# Side-chain swaps in a nanobody against a Flavobacteriales HPt domain

The site on this Flavobacteriales HPt domain-containing protein posed a mixed chemical problem. Its largely helical surface set methionine, phenylalanine and leucine side chains beside hydroxyl groups and lysines, so a binder had to bury nonpolar surface without stranding polar groups. All structures and changes in binding described here came from computation, not experiment.

Target sequence: MEKLYSLDFVREMAGGNEEFVKQLLELFVQTVPESVDLINKHYANNDFDALGKEAHKLKSTISTVQIPSFIDKIKEMEEIGKTGTGLERLPVLMEEFNATIPKAVEQVKEEL

Starting nanobody: EVQLVESGGGLVQAGGSLRLSCVASGIDYEDLNVAWYRQPPGNERDWVATIMIGLTNYADSVKGRFTVSRDNAKNTLYLQMNSLEPEDTATYYCWDRDYLIWGQGTLVTVSS

This is the structural model for those sequences.
Amino acid sequence: MEKLYSLDFVREMAGGNEEFVKQLLELFVQTVPESVDLINKHYANNDFDALGKEAHKLKSTISTVQIPSFIDKIKEMEEIGKTGTGLERLPVLMEEFNATIPKAVEQVKEEL
Amino acid sequence: EVQLVESGGGLVQAGGSLRLSCVASGIDYEDLNVAWYRQPPGNERDWVATIMIGLTNYADSVKGRFTVSRDNAKNTLYLQMNSLEPEDTATYYCWDRDYLIWGQGTLVTVSS
């Protein structure tokens, strides 16, 4: 199965502190599913401003594990929500979001 | 446009304290994944401290002496440096993981 994340950068910034890395991964696994649910709720309600705000919040969290297939896409979702432009892109971005982020969470759980 | 601006550097006697600031603009205040680095004269850039999704971690050489804190209302990250030693002499940089940007740096000189 393709690995959706990388810990190389987090380990570099942890300076050899593997307990810090573990705490970050635990927080990632604990918090990301709630953000996924909120983003889907906001999308279903056409609340694109709220979607963009939640995408902004999630961006910082998923940056910790460097999901290369989605880092730029979460930034695009944030910008679309903030500006109200590019809404035609959201259906594809949401499909990719739901296919990628929950899988990344399951893969990270296996590290714990 | 996202920018980071460091300030608060200067000349200080050994045993003294300084507080560095990193002010972010063009991004939302709440969720910066940021690190402090320093570059001693004629040496490579060294990691100093990290704040990621609310967790902090410090290089062994500064642990107990340096503290990272954040003021979301001012969109500012702080590095409180206490018990400064001549070996702490360096240009200090903040770095934002989400936008892959560096500040311009602020020079700290610790005299014996």

Residues were numbered sequentially along each chain, not by an antibody scheme. Each trial swapped nanobody residues in the reference, the best design up to that point.

## Trial 1

Asp98→Glu likely left the binder neither tighter nor looser than the reference. In CDR3, Asp98 had hydrogen-bonded to target Ser60 and Ser63 and, through its backbone, to Lys75. The longer glutamate only grazed these residues, so the contacts did not explain the even result. The reference stood.

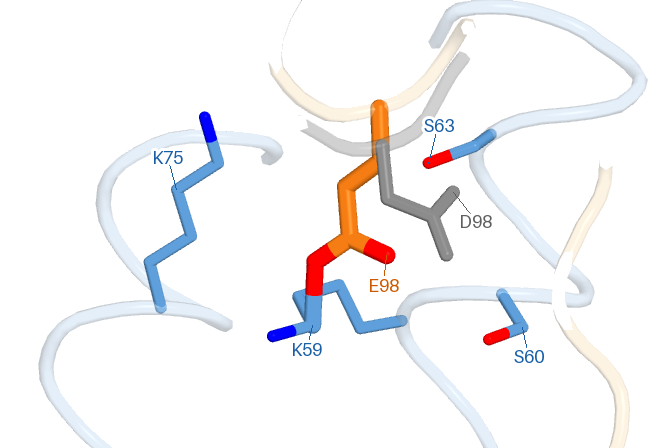
Asp98→Glu beside target Lys59, Ser60, Ser63 and Lys75, with the old side chain gray, the new one orange and target residues blue. Only one of the repeated predictions is pictured each time, with dashes for its possible hydrogen bonds; some don't hold up in repeat predictions, and the text doesn't count them.

## Trial 2

Grafting Asp31→Glu onto the reference left its predicted grip about the same. This CDR1 position hydrogen-bonded to target Ser60 through its backbone both before and after, an interaction that need not depend on side-chain length. Aspartate was retained.

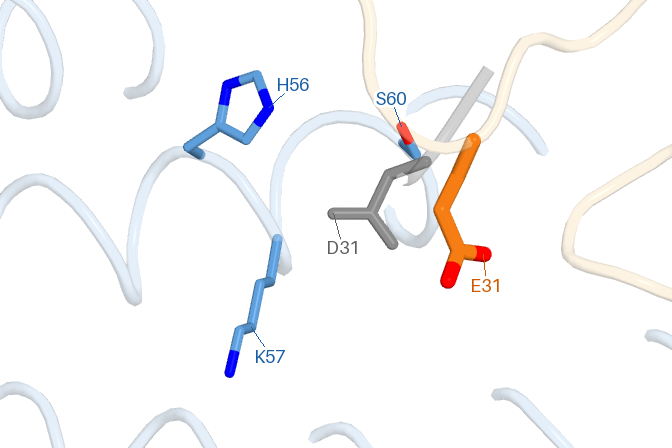
Asp31→Glu beside target His56, Lys57 and Ser60.

## Trial 3

With Asp31→Met/Leu55→Asn/Asn57→Ser, modelled binding dropped sharply, and the nanobody could not be placed reliably. In CDR2, Leu55 had rested against target Phe20, Gln23 and Leu24, while Asn57 had hydrogen-bonded to target Asn17 and the Ala14 backbone. A polar replacement for the leucine and a shorter one for the asparagine could both have hurt, but no single swap could be blamed. All were discarded.

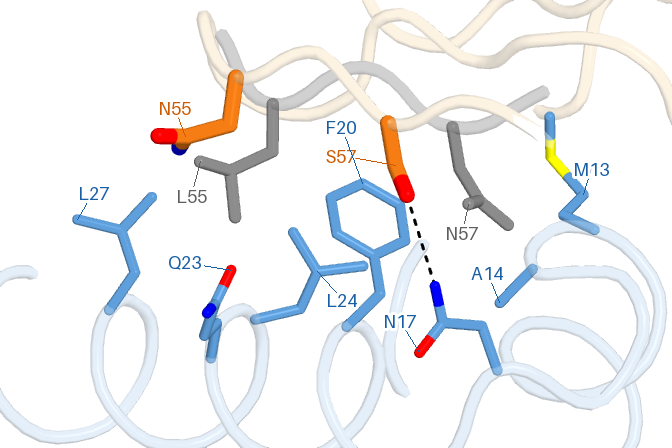
Leu55→Asn/Asn57→Ser near target Ala14, Asn17, Phe20 and Leu24.

## Trial 4

Leu55→Pro gave a much worse predicted binder, with no dependable binding geometry, and was rejected. Proline lacks the reach that had carried leucine to target Phe20, Gln23 and Leu24, and it also constrains the backbone. Either effect might have unseated CDR2.

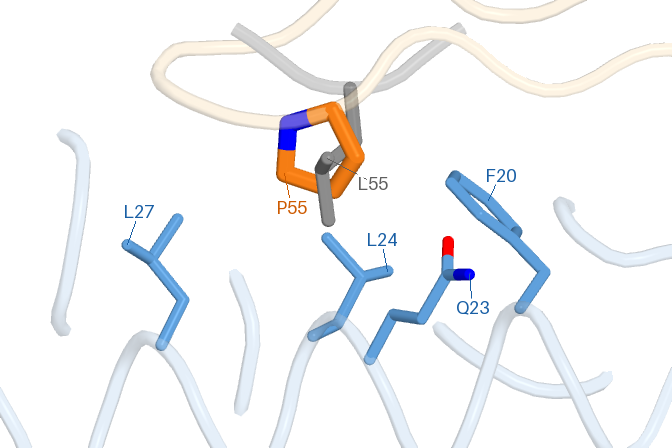
Leu55→Pro near target Phe20, Gln23, Leu24 and Leu27.

## Trial 5

Leu55→Pro/Thr56→Tyr/Asp98→Leu was evaluated, and the resulting binder was predicted to be far looser than the reference. Its placement was again uncertain. Thr56 had only brushed target Phe20, and leucine at 98 could not reproduce aspartate's bonds to the target serines. Since the proline alone had caused a large loss, the other swaps could not be judged. None was kept.

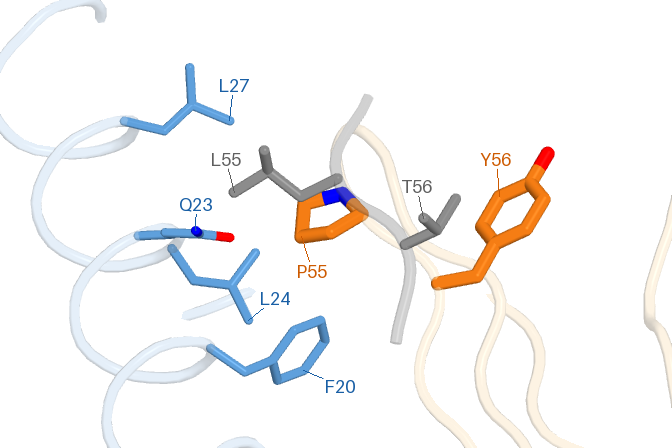
Leu55→Pro/Thr56→Tyr near target Phe20, Gln23 and Leu24.

## Trial 6

Met52→Leu likely made the binder tighter than the reference. The CDR2 methionine had lain against target Leu24 and Thr64, whereas leucine nestled among Phe9, Met13, Phe20 and Leu24. Its branched side chain apparently fitted this hydrophobic cluster better, even though it and the neighbouring binder Ile53 both gave up packing with Thr64. This design became the reference.

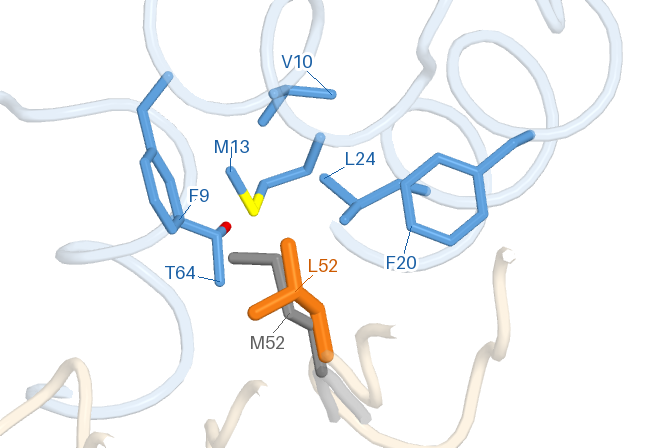
Met52→Leu among target Phe9, Met13, Phe20, Leu24 and Thr64.

## Trial 7

Introducing Tyr29→Arg/Glu30→Arg/Leu55→Asn greatly loosened the predicted grip and left no trustworthy arrangement of the complex. In CDR1, Tyr29 had made no lasting contact and Glu30 had only skimmed target Lys57. Placing a polar amide against target Phe20 and Leu24 was a plausible cause, although added positive charge near the lysine might have contributed. The reference was unchanged.

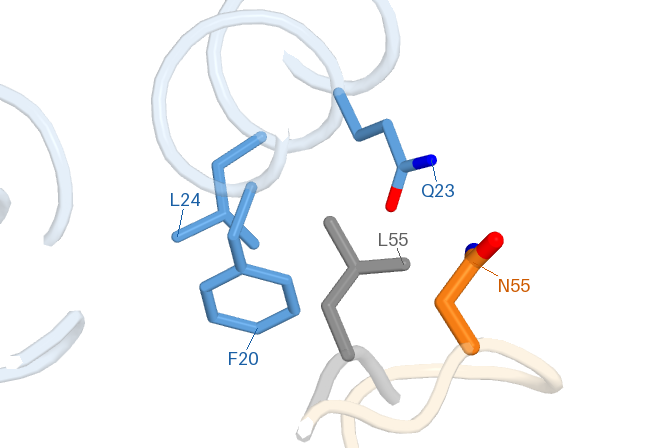
Leu55→Asn near target Phe20, Gln23 and Leu24.

## Trial 8

After Leu52→Asn, modelled binding fell steeply and the nanobody had no well-defined position on the target. Asparagine is close to leucine in size, but target Phe9, Met13, Phe20 and Leu24 offer its amide little to hydrogen-bond with. Polarity was therefore the probable problem, and leucine stayed.

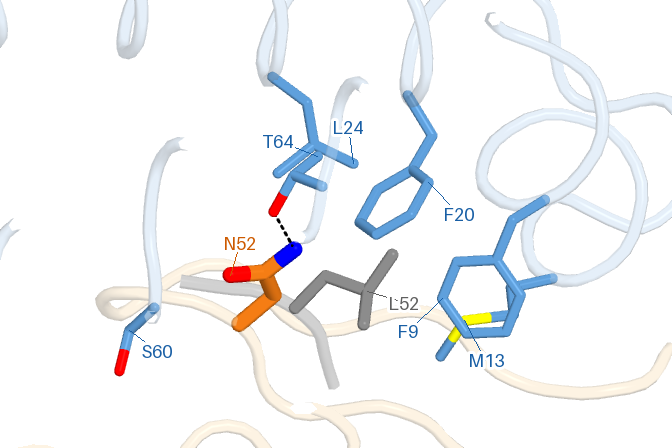
Leu52→Asn near target Phe9, Met13, Phe20 and Leu24.

## Trial 9

Asn33→Thr/Ile53→Glu/Arg97→Asn yielded a worse predicted binder and was set aside. Threonine lost the hydrogen bond from Asn33, in CDR1, to the target Ser60 backbone. Glu53 gained a bond to Ser60 but left Thr61 and brought a charge beside target Leu24 and Leu27. Position 97, in CDR3, still touched target Phe9. Elsewhere, binder Leu52 lost target Phe20 and binder Asp98 lost target Ser63. The cost could not be divided among the swaps.

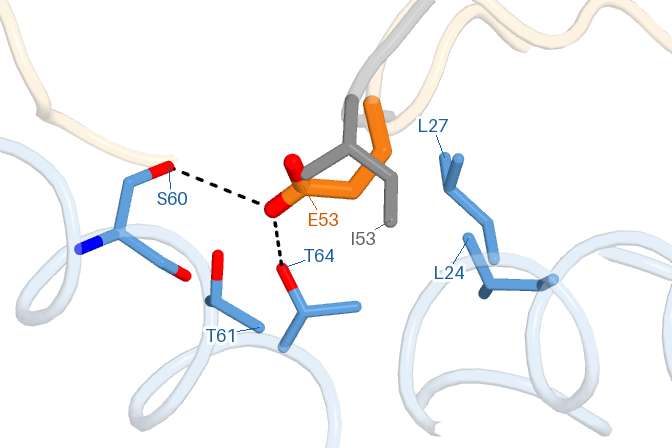
Ile53→Glu near target Leu24, Leu27, Ser60 and Thr61.

## Trial 10

The swap Arg97→Lys produced a binder expected to hold the target more tightly than the reference. Lysine preserved the positive charge and the packing against target Phe9, and added a hydrogen bond to the target Ser63 backbone. That bond may have helped, though it did not persist in later models. The lysine was carried forward.

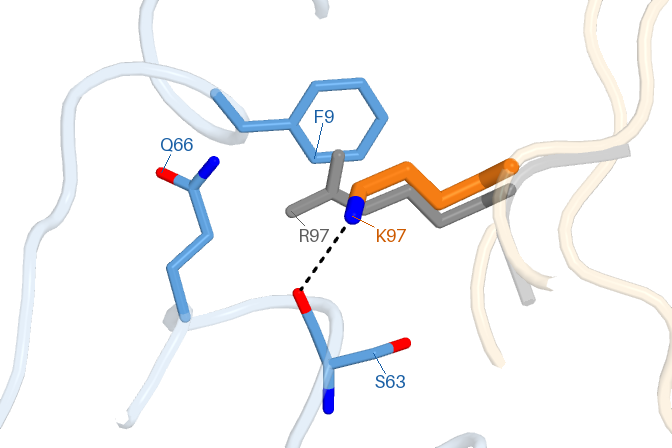
Arg97→Lys beside target Phe9, Ser63 and Gln66.

## Trial 11

Asn33→Ser/Ala35→Asn/Lys97→Tyr likely made the binder far looser than the reference. Serine lost the bond to the target Ser60 backbone, and Tyr97 exchanged lysine's hydrogen bond for packing on target Ser63 and Thr64 while retaining Phe9. Asn35 pressed against target Met13, which alanine had hardly reached, and binder Leu52 lost that methionine. A polar group may have intruded on the hydrophobic cluster, but no swap was isolated and none was adopted.

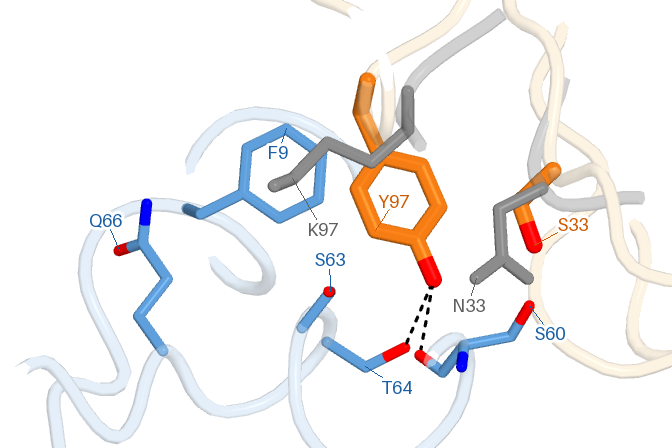
Asn33→Ser/Lys97→Tyr near target Phe9, Ser60, Ser63 and Thr64.

## Trial 12

Placing Asp98→Glu on the current reference loosened its predicted grip, so aspartate remained. Glutamate again forfeited the bonds to target Ser60 and Ser63 and only brushed Lys59. The same swap had been neutral in trial 1, which suggested that its effect depended on the surrounding binder residues.

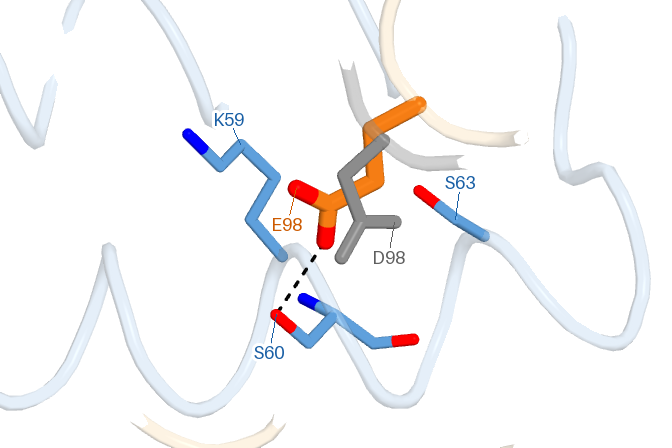
Asp98→Glu beside target Lys59, Ser60 and Ser63.

## Trial 13

With Asp31→Tyr, binding rose in the model. In this reference the aspartate had made only glancing contact with target Lys57 and Ser60. Tyrosine lay against target His56 and Lys57, and its backbone hydrogen-bonded to Ser60. An aromatic ring can cover a histidine and the aliphatic stem of a lysine, which might explain a gain that glutamate had not delivered. The tyrosine joined the reference.

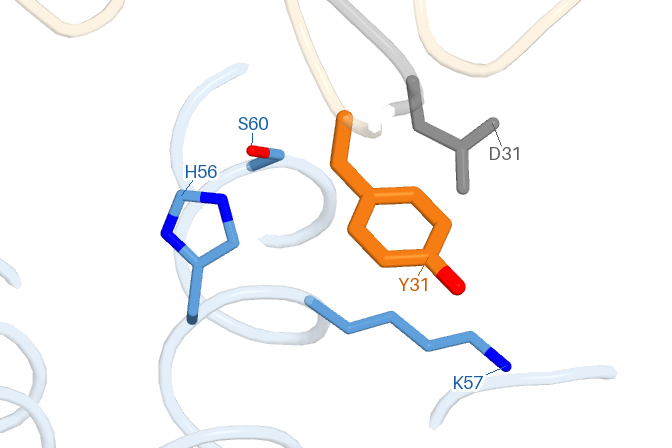
Asp31→Tyr beside target His56, Lys57 and Ser60.

## Trial 14

Leu32→Ala brought no appreciable change in predicted binding. Neither side chain at this CDR1 position engaged the target consistently, so trimming it presumably removed little from the interface. The reference kept its leucine.

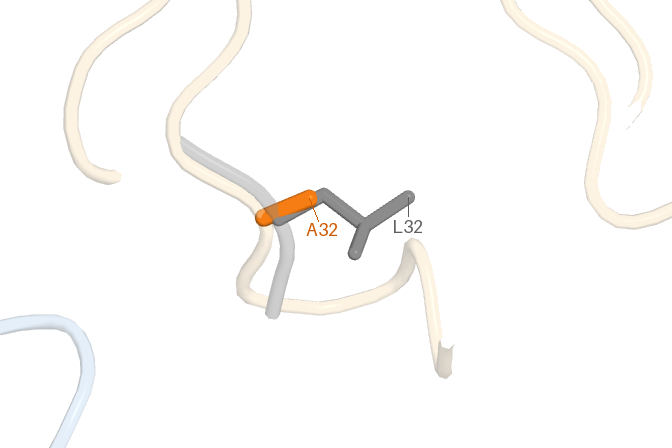
Leu32→Ala, with no target residue close enough to be drawn.

## Trial 15

Tyr31→Asn/Leu55→Val/Lys97→His resulted in a binder computed to be much looser than the reference. Asn31 kept the backbone bond to target Ser60 but no longer covered His56 or Lys57. The shorter Val55 held target Phe20 and Leu24 but fell short of Gln23 and Leu27. His97 added packing and a hydrogen bond at target Ser63, apparently too little to offset the lost coverage. The set was dropped.

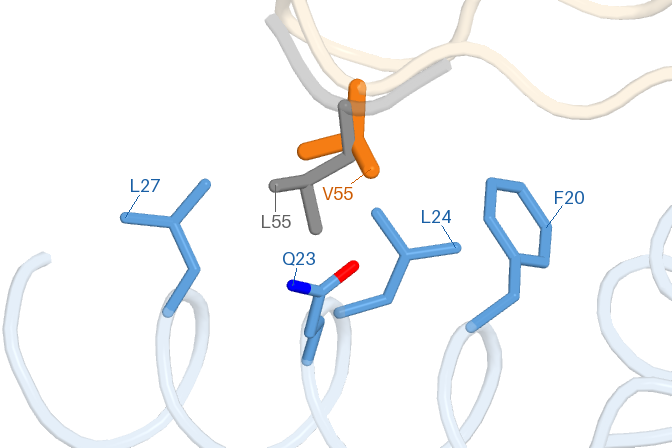
Leu55→Val beside target Phe20, Gln23, Leu24 and Leu27.

## Trial 16

Tyr31→Ile/Thr56→Ser/Asn57→Arg probably made the binder far looser than the reference. Isoleucine lost the tyrosine's contacts, while Ser56, like threonine, merely grazed target Phe20. Arg57 still bonded to the backbone of target Met13 and Ala14 but lost Asn17. Binder residues 29, 30 and 99 found new contacts, whereas binder Leu52 and Trp95 slipped from target Met13 and Phe9, respectively. The interface seemed to have shifted away from the hydrophobic cluster, and the swaps were not kept.

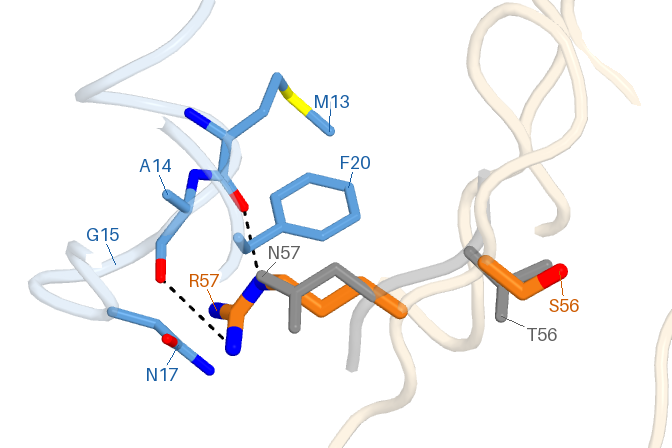
Thr56→Ser/Asn57→Arg near target Met13, Ala14, Asn17 and Phe20.

## Trial 17

Grafting Asn57→Trp onto the reference severely weakened its predicted grip, and no convincing complex emerged. Asparagine had fitted against target Ala14, Asn17 and Phe20, hydrogen-bonding to Asn17 and the backbone of Met13 and Ala14. A bulky indole probably could neither fit there nor replace the amide's bonds. Asparagine was retained.

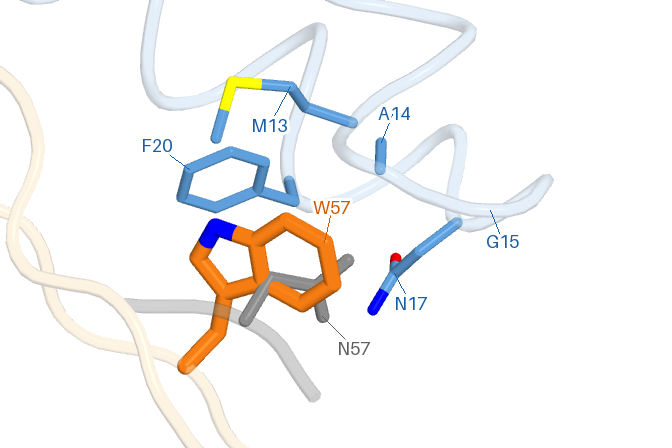
Asn57→Trp near target Met13, Ala14, Asn17 and Phe20.

## Trial 18

On applying Leu32→Ala/Asp98→Glu/Leu100→Pro, modelled binding rose. Glu98 relinquished aspartate's bonds to target Ser60 and Ser63, but this time packed against target Lys59 and formed a salt bridge with it. Ala32 lightly touched Ser60, and CDR3 position 100 had no stable contact before or after. Neither the alanine nor the glutamate had helped alone, and proline was never tested singly. A reshaped loop might have positioned the salt bridge, but the gain could be credited only to the set, which became the reference.

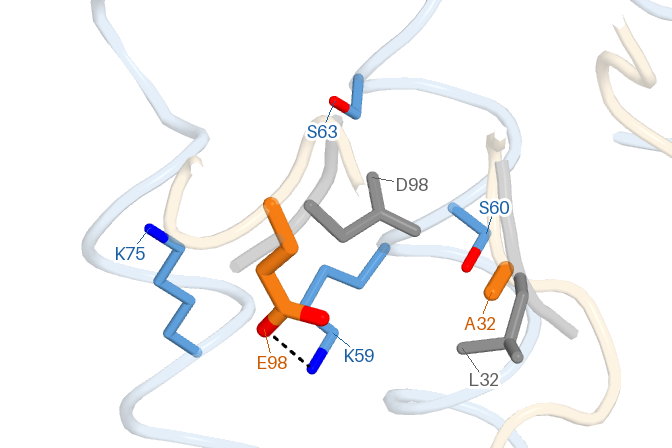
Leu32→Ala/Asp98→Glu near target Lys59, Ser60, Ser63 and Lys75.

## Trial 19

Leu52→Ser gave a far worse predicted binder and was rejected. The small polar serine touched only target Leu24, abandoning Phe9, Met13 and Phe20. Binder Tyr31 also lost its hold on target His56, Lys57 and Ser60, despite new contacts from binder Glu30 and Ala32. Underfilling the hydrophobic cluster seemed to have disturbed CDR1 as well.

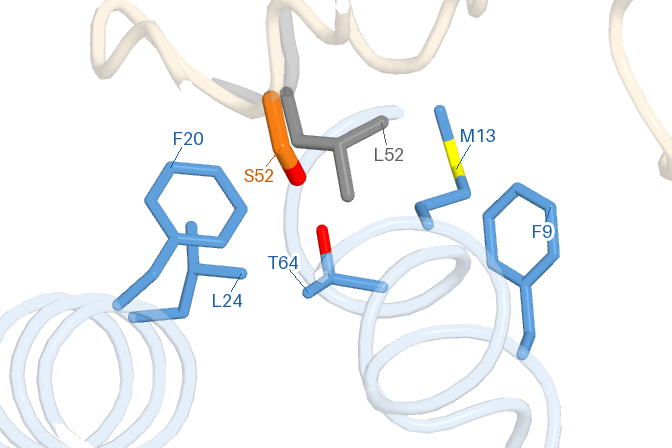
Leu52→Ser near target Phe9, Met13, Phe20 and Leu24.

## The final design and the target's preferences

The best design, from trial 18, carried Asp31→Tyr/Leu32→Ala/Met52→Leu/Arg97→Lys/Asp98→Glu/Leu100→Pro. It was predicted to bind far better than the starting nanobody, with a confidently modelled interface.

Final nanobody: EVQLVESGGGLVQAGGSLRLSCVASGIDYEYANVAWYRQPPGNERDWVATILIGLTNYADSVKGRFTVSRDNAKNTLYLQMNSLEPEDTATYYCWDKEYPIWGQGTLVTVSS

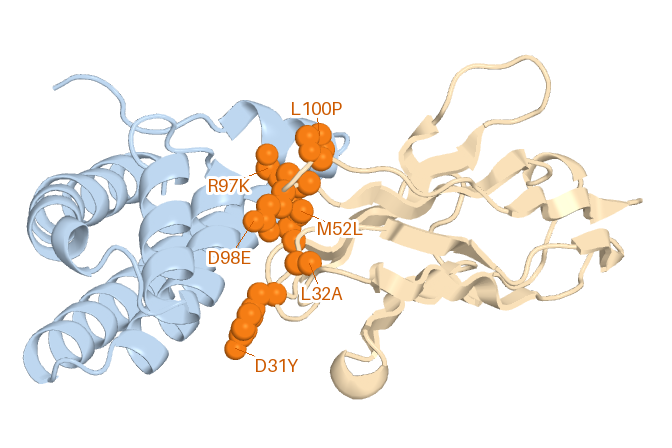
The final complex, with the target pale blue, the binder pale orange and side chains that differ from the start as orange spheres.

The predictions favored a branched, nonpolar core in CDR2: Leu52 among target Phe9, Met13, Phe20 and Leu24, with Ile53 and Leu55 extending over Leu24 and Leu27. Binder Trp47, Thr50 and Trp95, which were never varied, also covered target Met13 or Phe9.

Around this core, the models favored compact amides, with binder Asn57 bonded to target Asn17 and the nearby backbone, and binder Asn33 to the Ser60 backbone, although Asn33 was only replaced in combination. They also preferred an aromatic Tyr31 against target His56 and Lys57, and lysine over arginine at 97 beside target Phe9. Position 98 suited an acid, with glutamate pairing with target Lys59 only when Ala32 and Pro100 accompanied it.

The clearest things to avoid were polar residues at 52, proline at 55 and tryptophan at 57. Shorter or polar side chains at 55 and a charge at 53 were also disfavored, on the weaker evidence of combined swaps.